A surface that mixes oily side chains with long charged ones poses a double problem: a binder must cover the hydrocarbon while leaving the charges access to water or a polar partner. The addiction module toxin RelE presented such a surface, made of helices beside a strand, to a nanobody of 117 residues. All the structures and binding outcomes described here came from computation, and none was measured.

Target sequence: MKYKIKFKKSVIRDLRKITKPEVEKLLKQITQNLPSETKRCPKLKDRFKGLRKYRIGNYRIIFVLLENTVLITRISHRKDIYKKL

Starting nanobody: QVQLQESGGGLVEAGGSLRLSCLGSGLDSPIYYMGWFRQAPGKEREFVASINYIDGSTNYADSVKGRFTISRDNAKNTVYLQMSSLKPEDTAVYYCAGRLLDLRTVWGQGTQVTVSS

This is the structural model for those sequences.
């Protein structure tokens, strides 16, 4: 709700396999919806401390919560999430 | 503050060349799309060229195809417009604009290009 959204530059590379219209739709859903969902998003298992996942369709949004910021670190297809962490 | 700053404009003879630069600073979100636009006196701003940072694809207005090339420096937040075979009708203020991942659009202040016959 009151969180700012920030993206790691590496997210650009994650978007490469997504069509331009779908990218815009995905980014809109992230910026509009994720700030209010933050703490309800499940944490990743094992040693990925602080990382959480948020599902939009077939995509997983990986982020970390900092004080007043949601930092998006990865965007991946649900099947590929563990290959690129 | 997020800013885009154009440079490289000037006066050039018809048939000549110029290279415009657009430097981003204060970026608190990554740019994923950059474009060049231009506005001649008494006319509306028109699209010139764009580059998509995600896949590297480019697009050009028909009026500049084959004469203008957009490119970027992978190591910098800088986009270039190489203009060749310039014509008097290319005279305009040239603006760069960037689309950020957080869906803001940022415009530069513009740089004047004047092509004399």
């Amino acid at each position: 709700m009151k969180y700012k959204i920030k993206f790691k530059k590496s997210v650009i590379r994650d978007l490469r396999k997504i069509t331009k219209p779908e990218v815009e739709k995905l980014l809109k859903q992230i910026t509009q919806n994720l700030p209010s969902e933050t703490k309800r998003c499940p944490k990743l298992k094992d040693r990925f401390k602080g990382l959480r996942k948020y599902r939009i369709g077939n995509y997983r949004i990986i982020f970390v919560l900092l004080e007043n910021t949601v930092l998006i670190t990865r965007i991946s297809h649900r099947k590929d999430i563990y290959k690129k962490l | 503050q997020v800013q885009l700053q154009e440079s490289g404009g000037g006066l050039v003879e018809a048939g000549g060349s110029l290279r415009l630069s657009c430097l981003g600073s204060g970026l608190d979100s990554p740019i994923y799309y950059m474009g060049w636009f231009r506005q001649a006196p008494g006319k509306e701003r028109e699209f010139v060229a764009s580059i998509n940072y995600i896949d590297g694809s480019t697009n050009y207005a028909d009026s500049v195809k084959g004469r203008f090339t957009i490119s970027r420096d992978n190591a910098k937040n800088t986009v270039y417009l190489q203009m060749s075979s310039l014509k008097p009708e290319d005279t305009a203020v040239y603006y760069c604009a960037g689309r950020l991942l957080d869906l803001r659009t940022v415009w530069g202040q513009g740089t004047q290009v004047t092509v004399s016959s």

Residues are numbered sequentially along each chain, without an antibody numbering scheme. The nanobody began with all three binding loops on the target. In CDR1, Pro30 and Tyr32 lay against hydrophobic side chains. In CDR2, Ile54 rested on the target's Leu15, Arg16 and Val23. In CDR3, Leu101 and Leu103 added nonpolar contact, while Arg99 formed a salt bridge with the target's Glu24. Each design was made from the best design so far and compared with it.

The first design, Tyr33Thr + Asp102Asn, was expected to hurt binding badly. Tyr33 had leaned on the target's Lys20, whereas Asp102 only grazed its Phe7 and Thr31. Threonine offers much less surface to a lysine chain than an aromatic ring does, but the complex could no longer be modelled reliably, and neither change could be singled out.

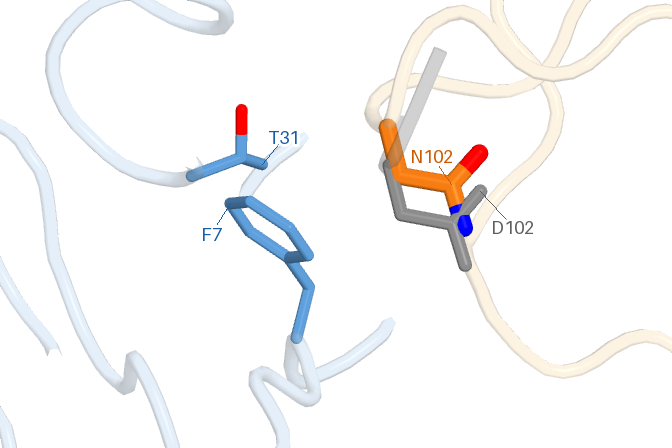
Asp102Asn overlaid on the earlier pose near target Phe7 and Thr31, with the old side chain gray, the new one orange and target residues blue. Here and below, any dashes link polar atoms that lie close in one sampled model; the discussion ignores those that don't recur across predictions.

With Asn52Arg + Leu101Phe, predicted affinity decreased sharply, and no dependable binding pose emerged. Asn52 had sat at the fringe of the target's Lys20, where arginine would bring like charges together. Leu101 had nestled among the target's Phe7, Val11, Ile12 and Leu27, where a rigid ring might fit less well. Either could have contributed.

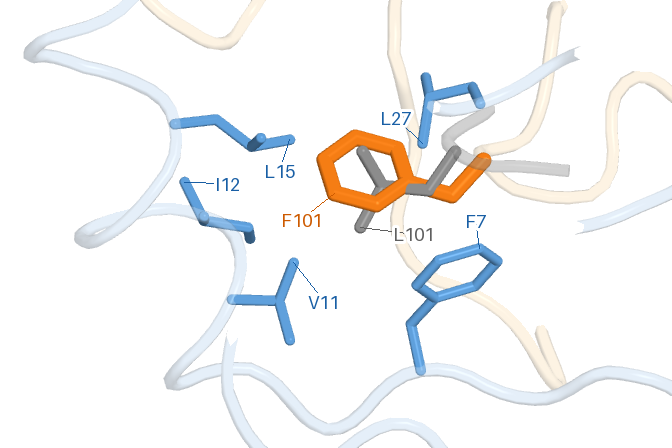
Leu101Phe among target Phe7, Val11, Ile12, Leu15 and Leu27.

Pro30Gln had a strongly negative predicted effect. The proline ring had rested against the target's Phe7, Lys9 and Ile12, and with glutamine the nanobody's placement became uncertain. A long polar side chain was probably a poor match for this largely hydrocarbon surface.

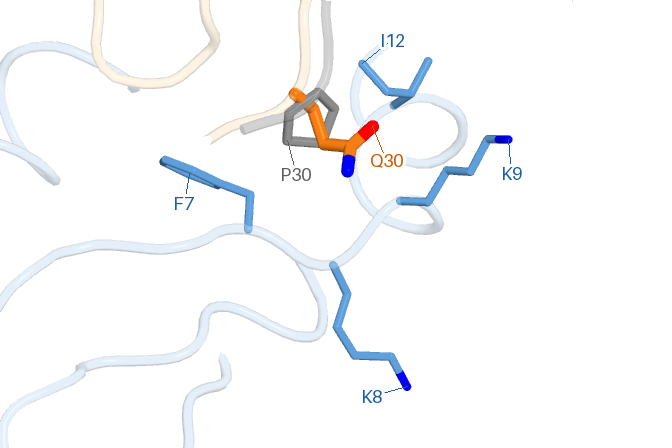
Pro30Gln beside target Phe7, Lys8, Lys9 and Ile12.

Pro30Val left predicted affinity about the same, and the starting design stayed in place. Valine touched the same three target residues as proline. This suggested that a compact nonpolar side chain mattered more here than proline's constraint on the backbone.

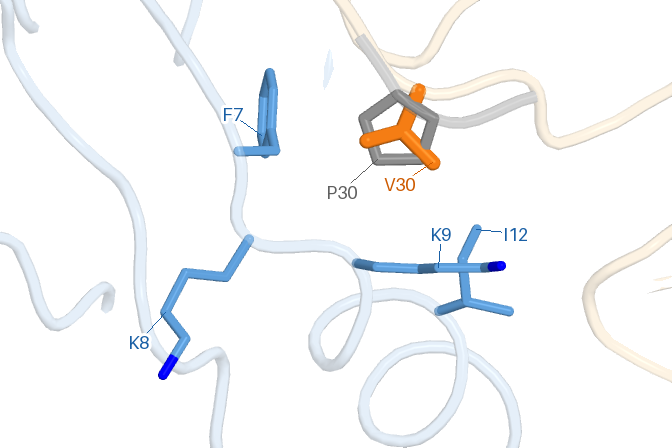
Pro30Val beside target Phe7, Lys8, Lys9 and Ile12.

For Asp28Asn + Asp102Gln, the predicted effect was heavily negative, with no trustworthy pose. Asp28 had only brushed the target's Lys6, and Asp102 its Phe7 and Thr31. The pair removed two negative charges facing a lysine-rich protein, but such faint contacts did not explain so large a loss.

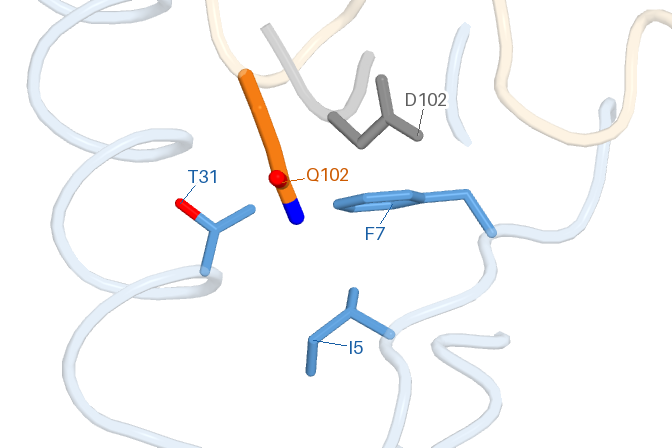
Asp102Gln overlaid on the earlier pose near target Ile5, Phe7 and Thr31.

Tyr32Ile brought a large decrease in predicted affinity. Tyrosine had done two jobs, laying its ring on the target's Leu27 and hydrogen bonding to its Glu24. Isoleucine, shorter and without a hydroxyl, made only glancing contact with the target's Ile12 and Leu27, so it apparently did neither job well.

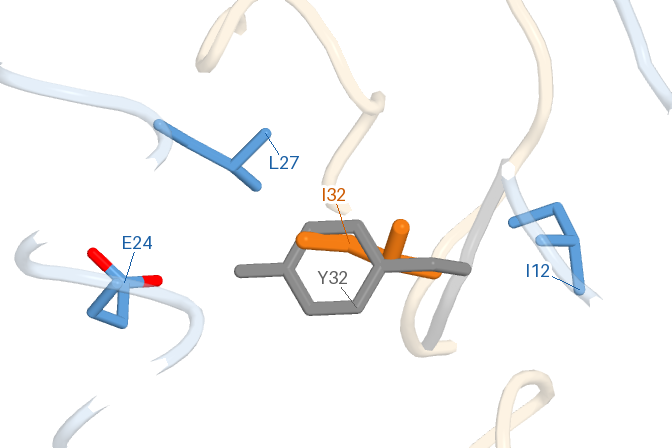
Tyr32Ile near target Ile12, Glu24 and Leu27.

Leu101Ile was expected to hurt. Isoleucine kept all four of leucine's target partners and also reached Leu15, so the contacts alone did not account for the decline. The two side chains have the same size, and branching closer to the backbone may have made for a less comfortable fit.

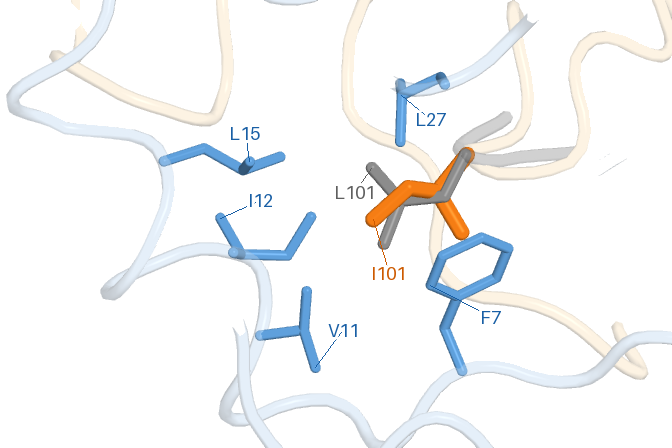
Leu101Ile among target Phe7, Val11, Ile12, Leu15 and Leu27.

Under Tyr32Phe, predicted affinity decreased. The ring still lay on the target's Leu27 and now met Val23, but the hydrogen bond to Glu24 was gone. The loss was smaller than with isoleucine, suggesting that the ring and the hydroxyl each contributed.

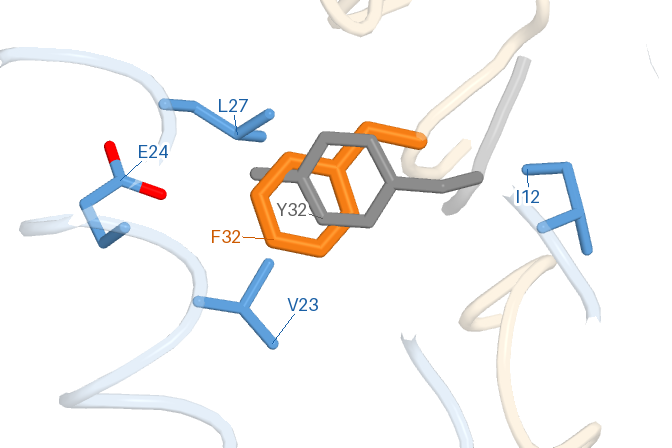
Tyr32Phe near target Ile12, Val23, Glu24 and Leu27.

Leu103Tyr was expected to hurt a great deal. Leucine had covered the target's Leu27 and Lys28, whose long chain can serve as a nonpolar surface. The tyrosine variant could not be placed with confidence, leaving it unclear whether the ring's shape or its hydroxyl was the difficulty.

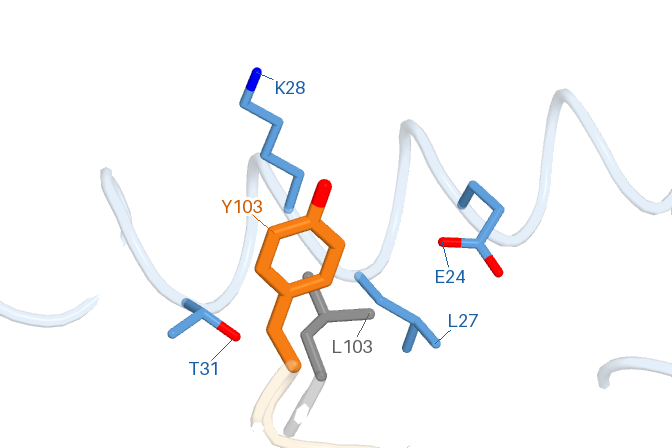
Leu103Tyr near target Glu24, Leu27, Lys28 and Thr31.

The predicted effect of Leu101Val was severely negative, and the pose became unreliable. Valine branches early, like isoleucine, and is also one carbon smaller. It probably could not span the patch between the target's Phe7 and Leu27 as leucine had.

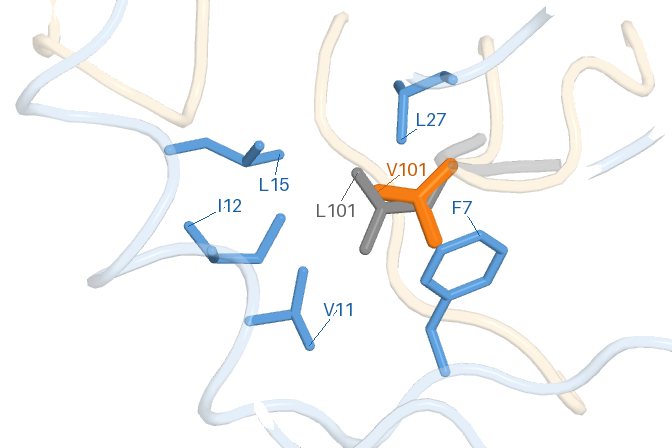
Leu101Val among target Phe7, Val11, Ile12, Leu15 and Leu27.

Pro30Tyr + Ile54Gln decreased predicted affinity steeply and yielded no convincing complex. Tyrosine put a large ring where proline had fitted against the target's Phe7, Lys9 and Ile12. Glutamine put a polar group where isoleucine had covered its Leu15, Arg16 and Val23. Crowding at one position and poorer nonpolar contact at the other were both plausible causes.

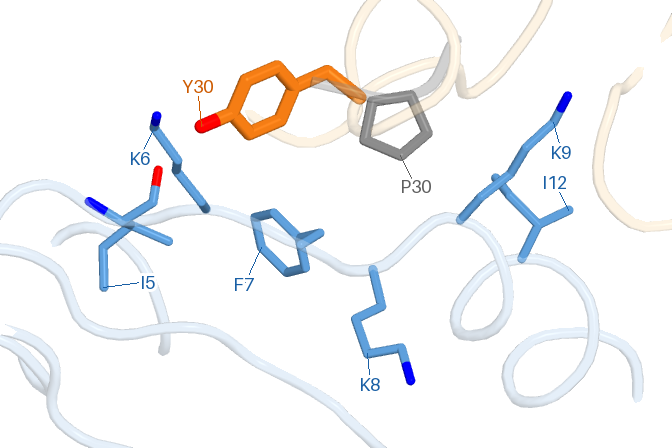
Pro30Tyr overlaid on the earlier pose beside target residues Ile5 through Lys9 and Ile12.

Asp102Asn + Thr105Asp was expected to help, and both changes were carried forward. Asn102 lightly touched the target's Phe7 and Thr31, as aspartate had, and now Ile5 too. Position 105 had no lasting target contact before or after. Elsewhere, Tyr32 gained the target's Val23 as Ile54 lost it, and Leu101 traded Val11 for Leu15.

A neutral amide may have suited the edge of the hydrophobic patch, with the negative charge moved away from it, but the contacts gave no clear explanation. Asp102Asn had also been part of the unfavorable first design, so its own contribution remained unresolved.

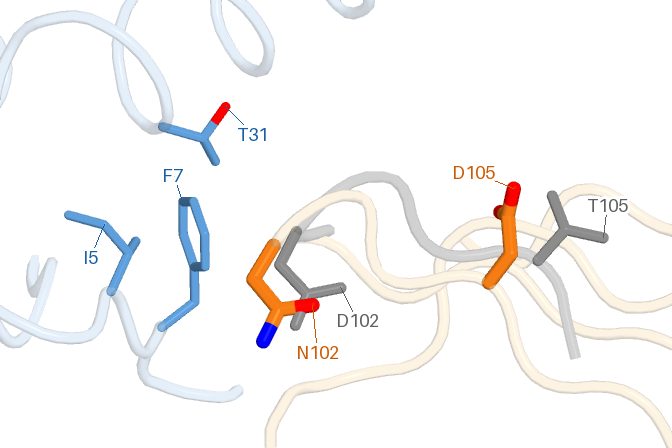
Asp102Asn + Thr105Asp, with target Ile5, Phe7 and Thr31.

Next, Tyr32Leu + Asp55Ser produced a large decrease in predicted affinity. Leucine held on to the target's Leu27 but lost Val23 and the hydrogen bond to Glu24. In the best design so far, Asp55 formed a salt bridge with the target's Lys20, which serine could not replace. The nanobody's Ser57 also lost its hydrogen bond to that lysine, and Leu101 slipped off Leu27. Tyr33 picked up the target's Lys20 and Glu24, apparently without making up the difference.

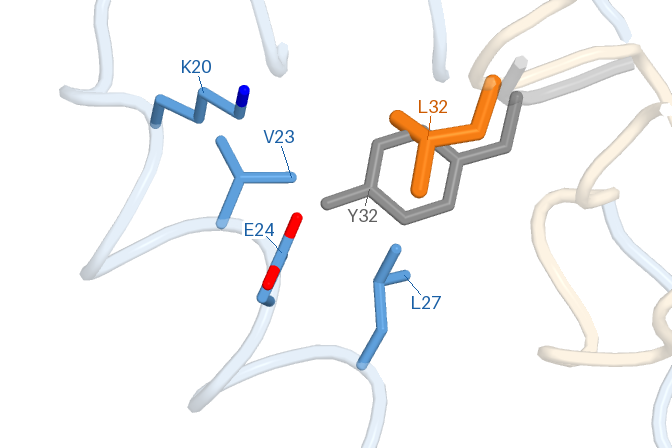
Tyr32Leu near target Lys20, Val23, Glu24 and Leu27.

Asn52Ser + Leu101Phe was expected to hurt markedly. Serine lost asparagine's faint contact with the target's Lys20, while phenylalanine met the same target residues as leucine: Phe7, Ile12, Leu15 and Leu27. Although Tyr32 settled against the target's Glu24, Pro30 came away from Lys9 and Ile12, and Ser57 no longer bonded to Lys20. The larger ring may have displaced its neighbors, though the change at 52 could also have been responsible.

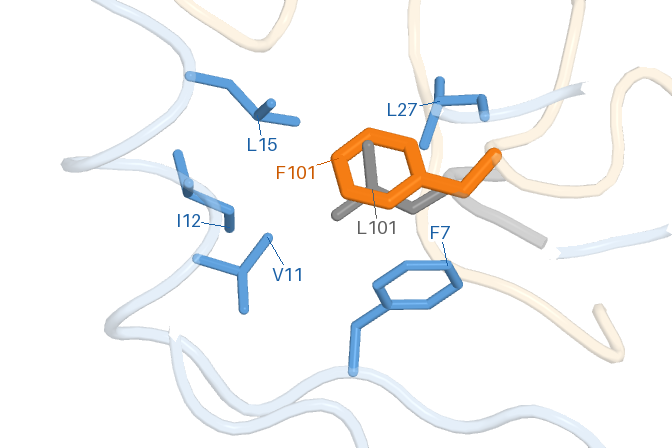
Leu101Phe among target Phe7, Val11, Ile12, Leu15 and Leu27.

Tyr32Val + Leu101Ile had a strongly negative predicted effect and gave no credible pose. Valine lacked both the ring that covered the target's Val23 and Leu27 and the hydroxyl that reached Glu24. Isoleucine at 101 had already been unfavorable alone, so the pair probably weakened two central contacts at once.

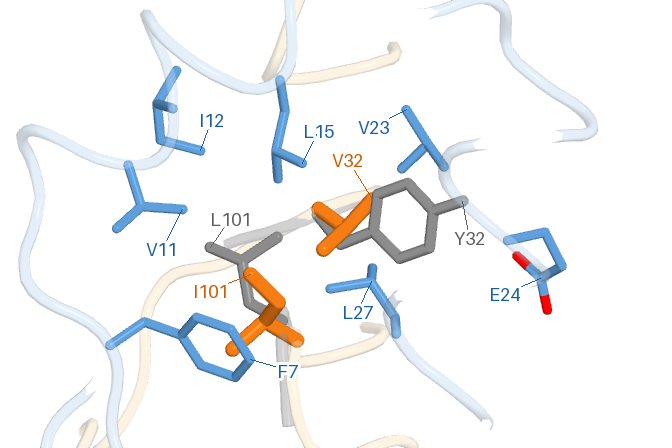
Tyr32Val + Leu101Ile overlaid on the earlier pose, with target Phe7, Ile12, Glu24, Leu27 and their neighbors.

With Asp28Tyr + Asp55Gly, predicted affinity decreased greatly. Tyrosine lay against the target's Lys6, which aspartate had merely skimmed, but glycine gave up the salt bridge to Lys20. Tyr32 also lost the target's Val23, and Leu101 shifted from Leu15 back to Val11. Both designs that removed Asp55 fared poorly, hinting that its charge mattered, although each carried a second change.

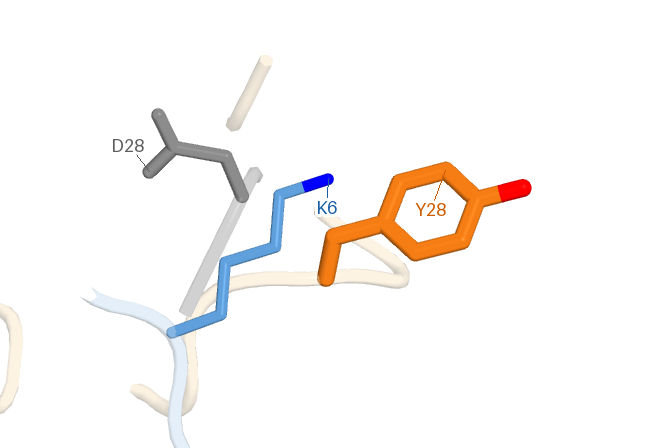
Asp28Tyr beside target Lys6.

Leu101Ser was expected to hurt severely, and the nanobody no longer settled into a well-defined position. Leucine had filled the space among the target's Phe7, Ile12, Leu15 and Leu27. Serine would probably leave a gap there and bury a hydroxyl among side chains unable to hydrogen bond with it.

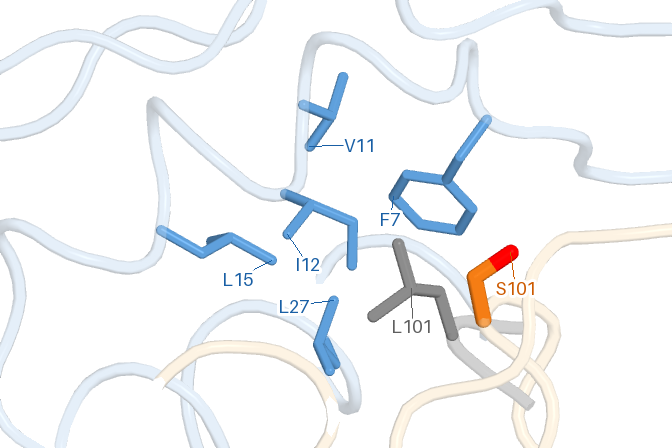
Leu101Ser among target Phe7, Val11, Ile12, Leu15 and Leu27.

The predicted effect of Ile31Phe + Leu103Trp was negative. Position 31 barely reached the target's Ile12 with either side chain. Tryptophan kept leucine's contacts with the target's Leu27 and Lys28 but exchanged Thr31 for Glu24. Tyr32 drew closer to that glutamate, and the nanobody's Ser29 met the target's Phe7 and hydrogen bonded to its backbone. These added contacts did not explain the decline, though the earlier tyrosine result also suggested that an aromatic ring suited position 103 poorly.

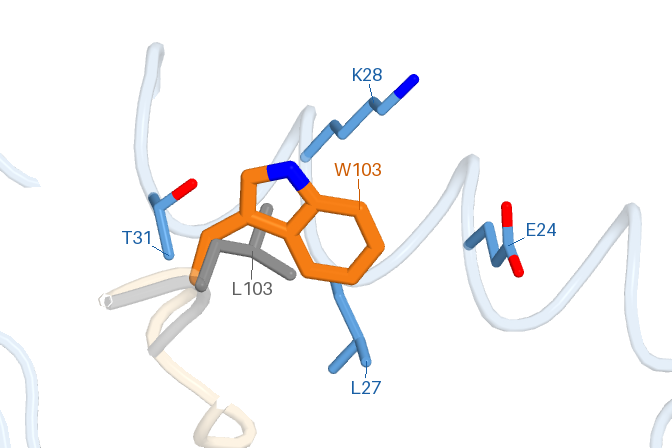
Leu103Trp near target Glu24, Leu27, Lys28 and Thr31.

With Ser29Asn, predicted affinity increased, and the change was kept. Serine had only grazed the target's Phe7. Asparagine hydrogen bonded to the backbone of both Ile5 and Phe7 and rested against Lys6 between them. Its amide can both donate and accept hydrogen bonds, which suits the exposed edge of a strand. Since this was the only change, those bonds were the likely source of the gain.

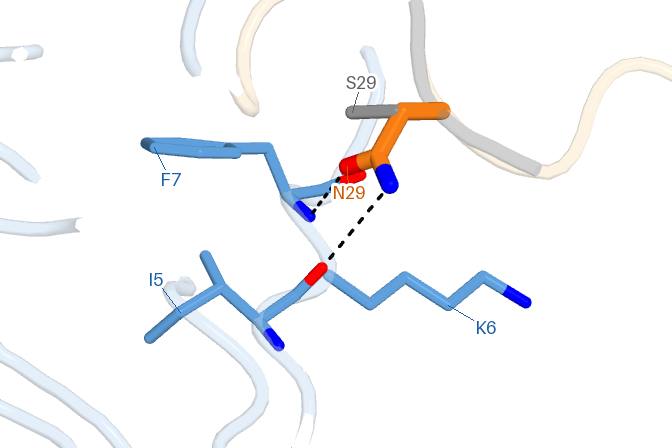
Ser29Asn beside target Ile5, Lys6 and Phe7.

That design was the best overall, carrying Ser29Asn + Asp102Asn + Thr105Asp. Its predicted binding was far better than that of the starting nanobody, and its interface was modelled with confidence.

Final nanobody: QVQLQESGGGLVEAGGSLRLSCLGSGLDNPIYYMGWFRQAPGKEREFVASINYIDGSTNYADSVKGRFTISRDNAKNTVYLQMSSLKPEDTAVYYCAGRLLNLRDVWGQGTQVTVSS

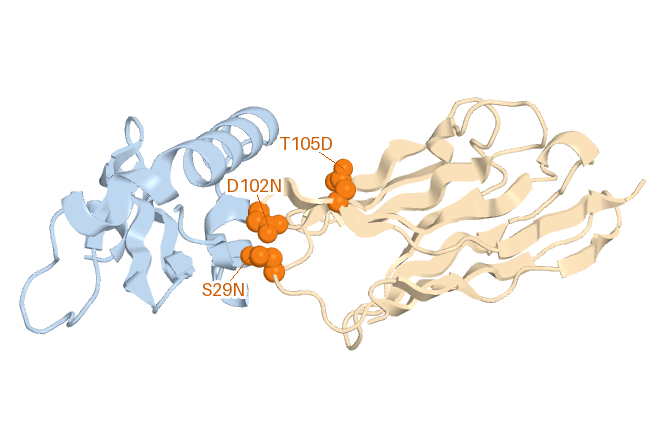
The final complex, with the target pale blue, the nanobody pale orange and the side chains that differ from the start as orange spheres.

Against this target, the predictions favor a closely fitted hydrophobic center. The binder's Leu101 covered the target's Phe7, Ile12, Leu15 and Leu27, flanked by a compact proline or valine at 30 and by Leu103 on the target's Leu27 and Lys28. Position 32 did best as tyrosine, with a ring for the target's Val23 and Leu27 and a hydroxyl for Glu24. Ile54 covered the target's Leu15 and Arg16 and made a backbone hydrogen bond with the latter.

Around that center, the predictions favor polar groups with definite partners: Asn29 on the backbone of the target's strand and, less certainly, Asp55 and Ser57 on its Lys20. Asn102, which ended up against the target's Ile5, and Asp105 were supported only as a pair. The predictions argue against smaller, polar or differently branched side chains at 101, glutamine at 30, aromatics at 103, and any loss of the ring or hydroxyl at 32.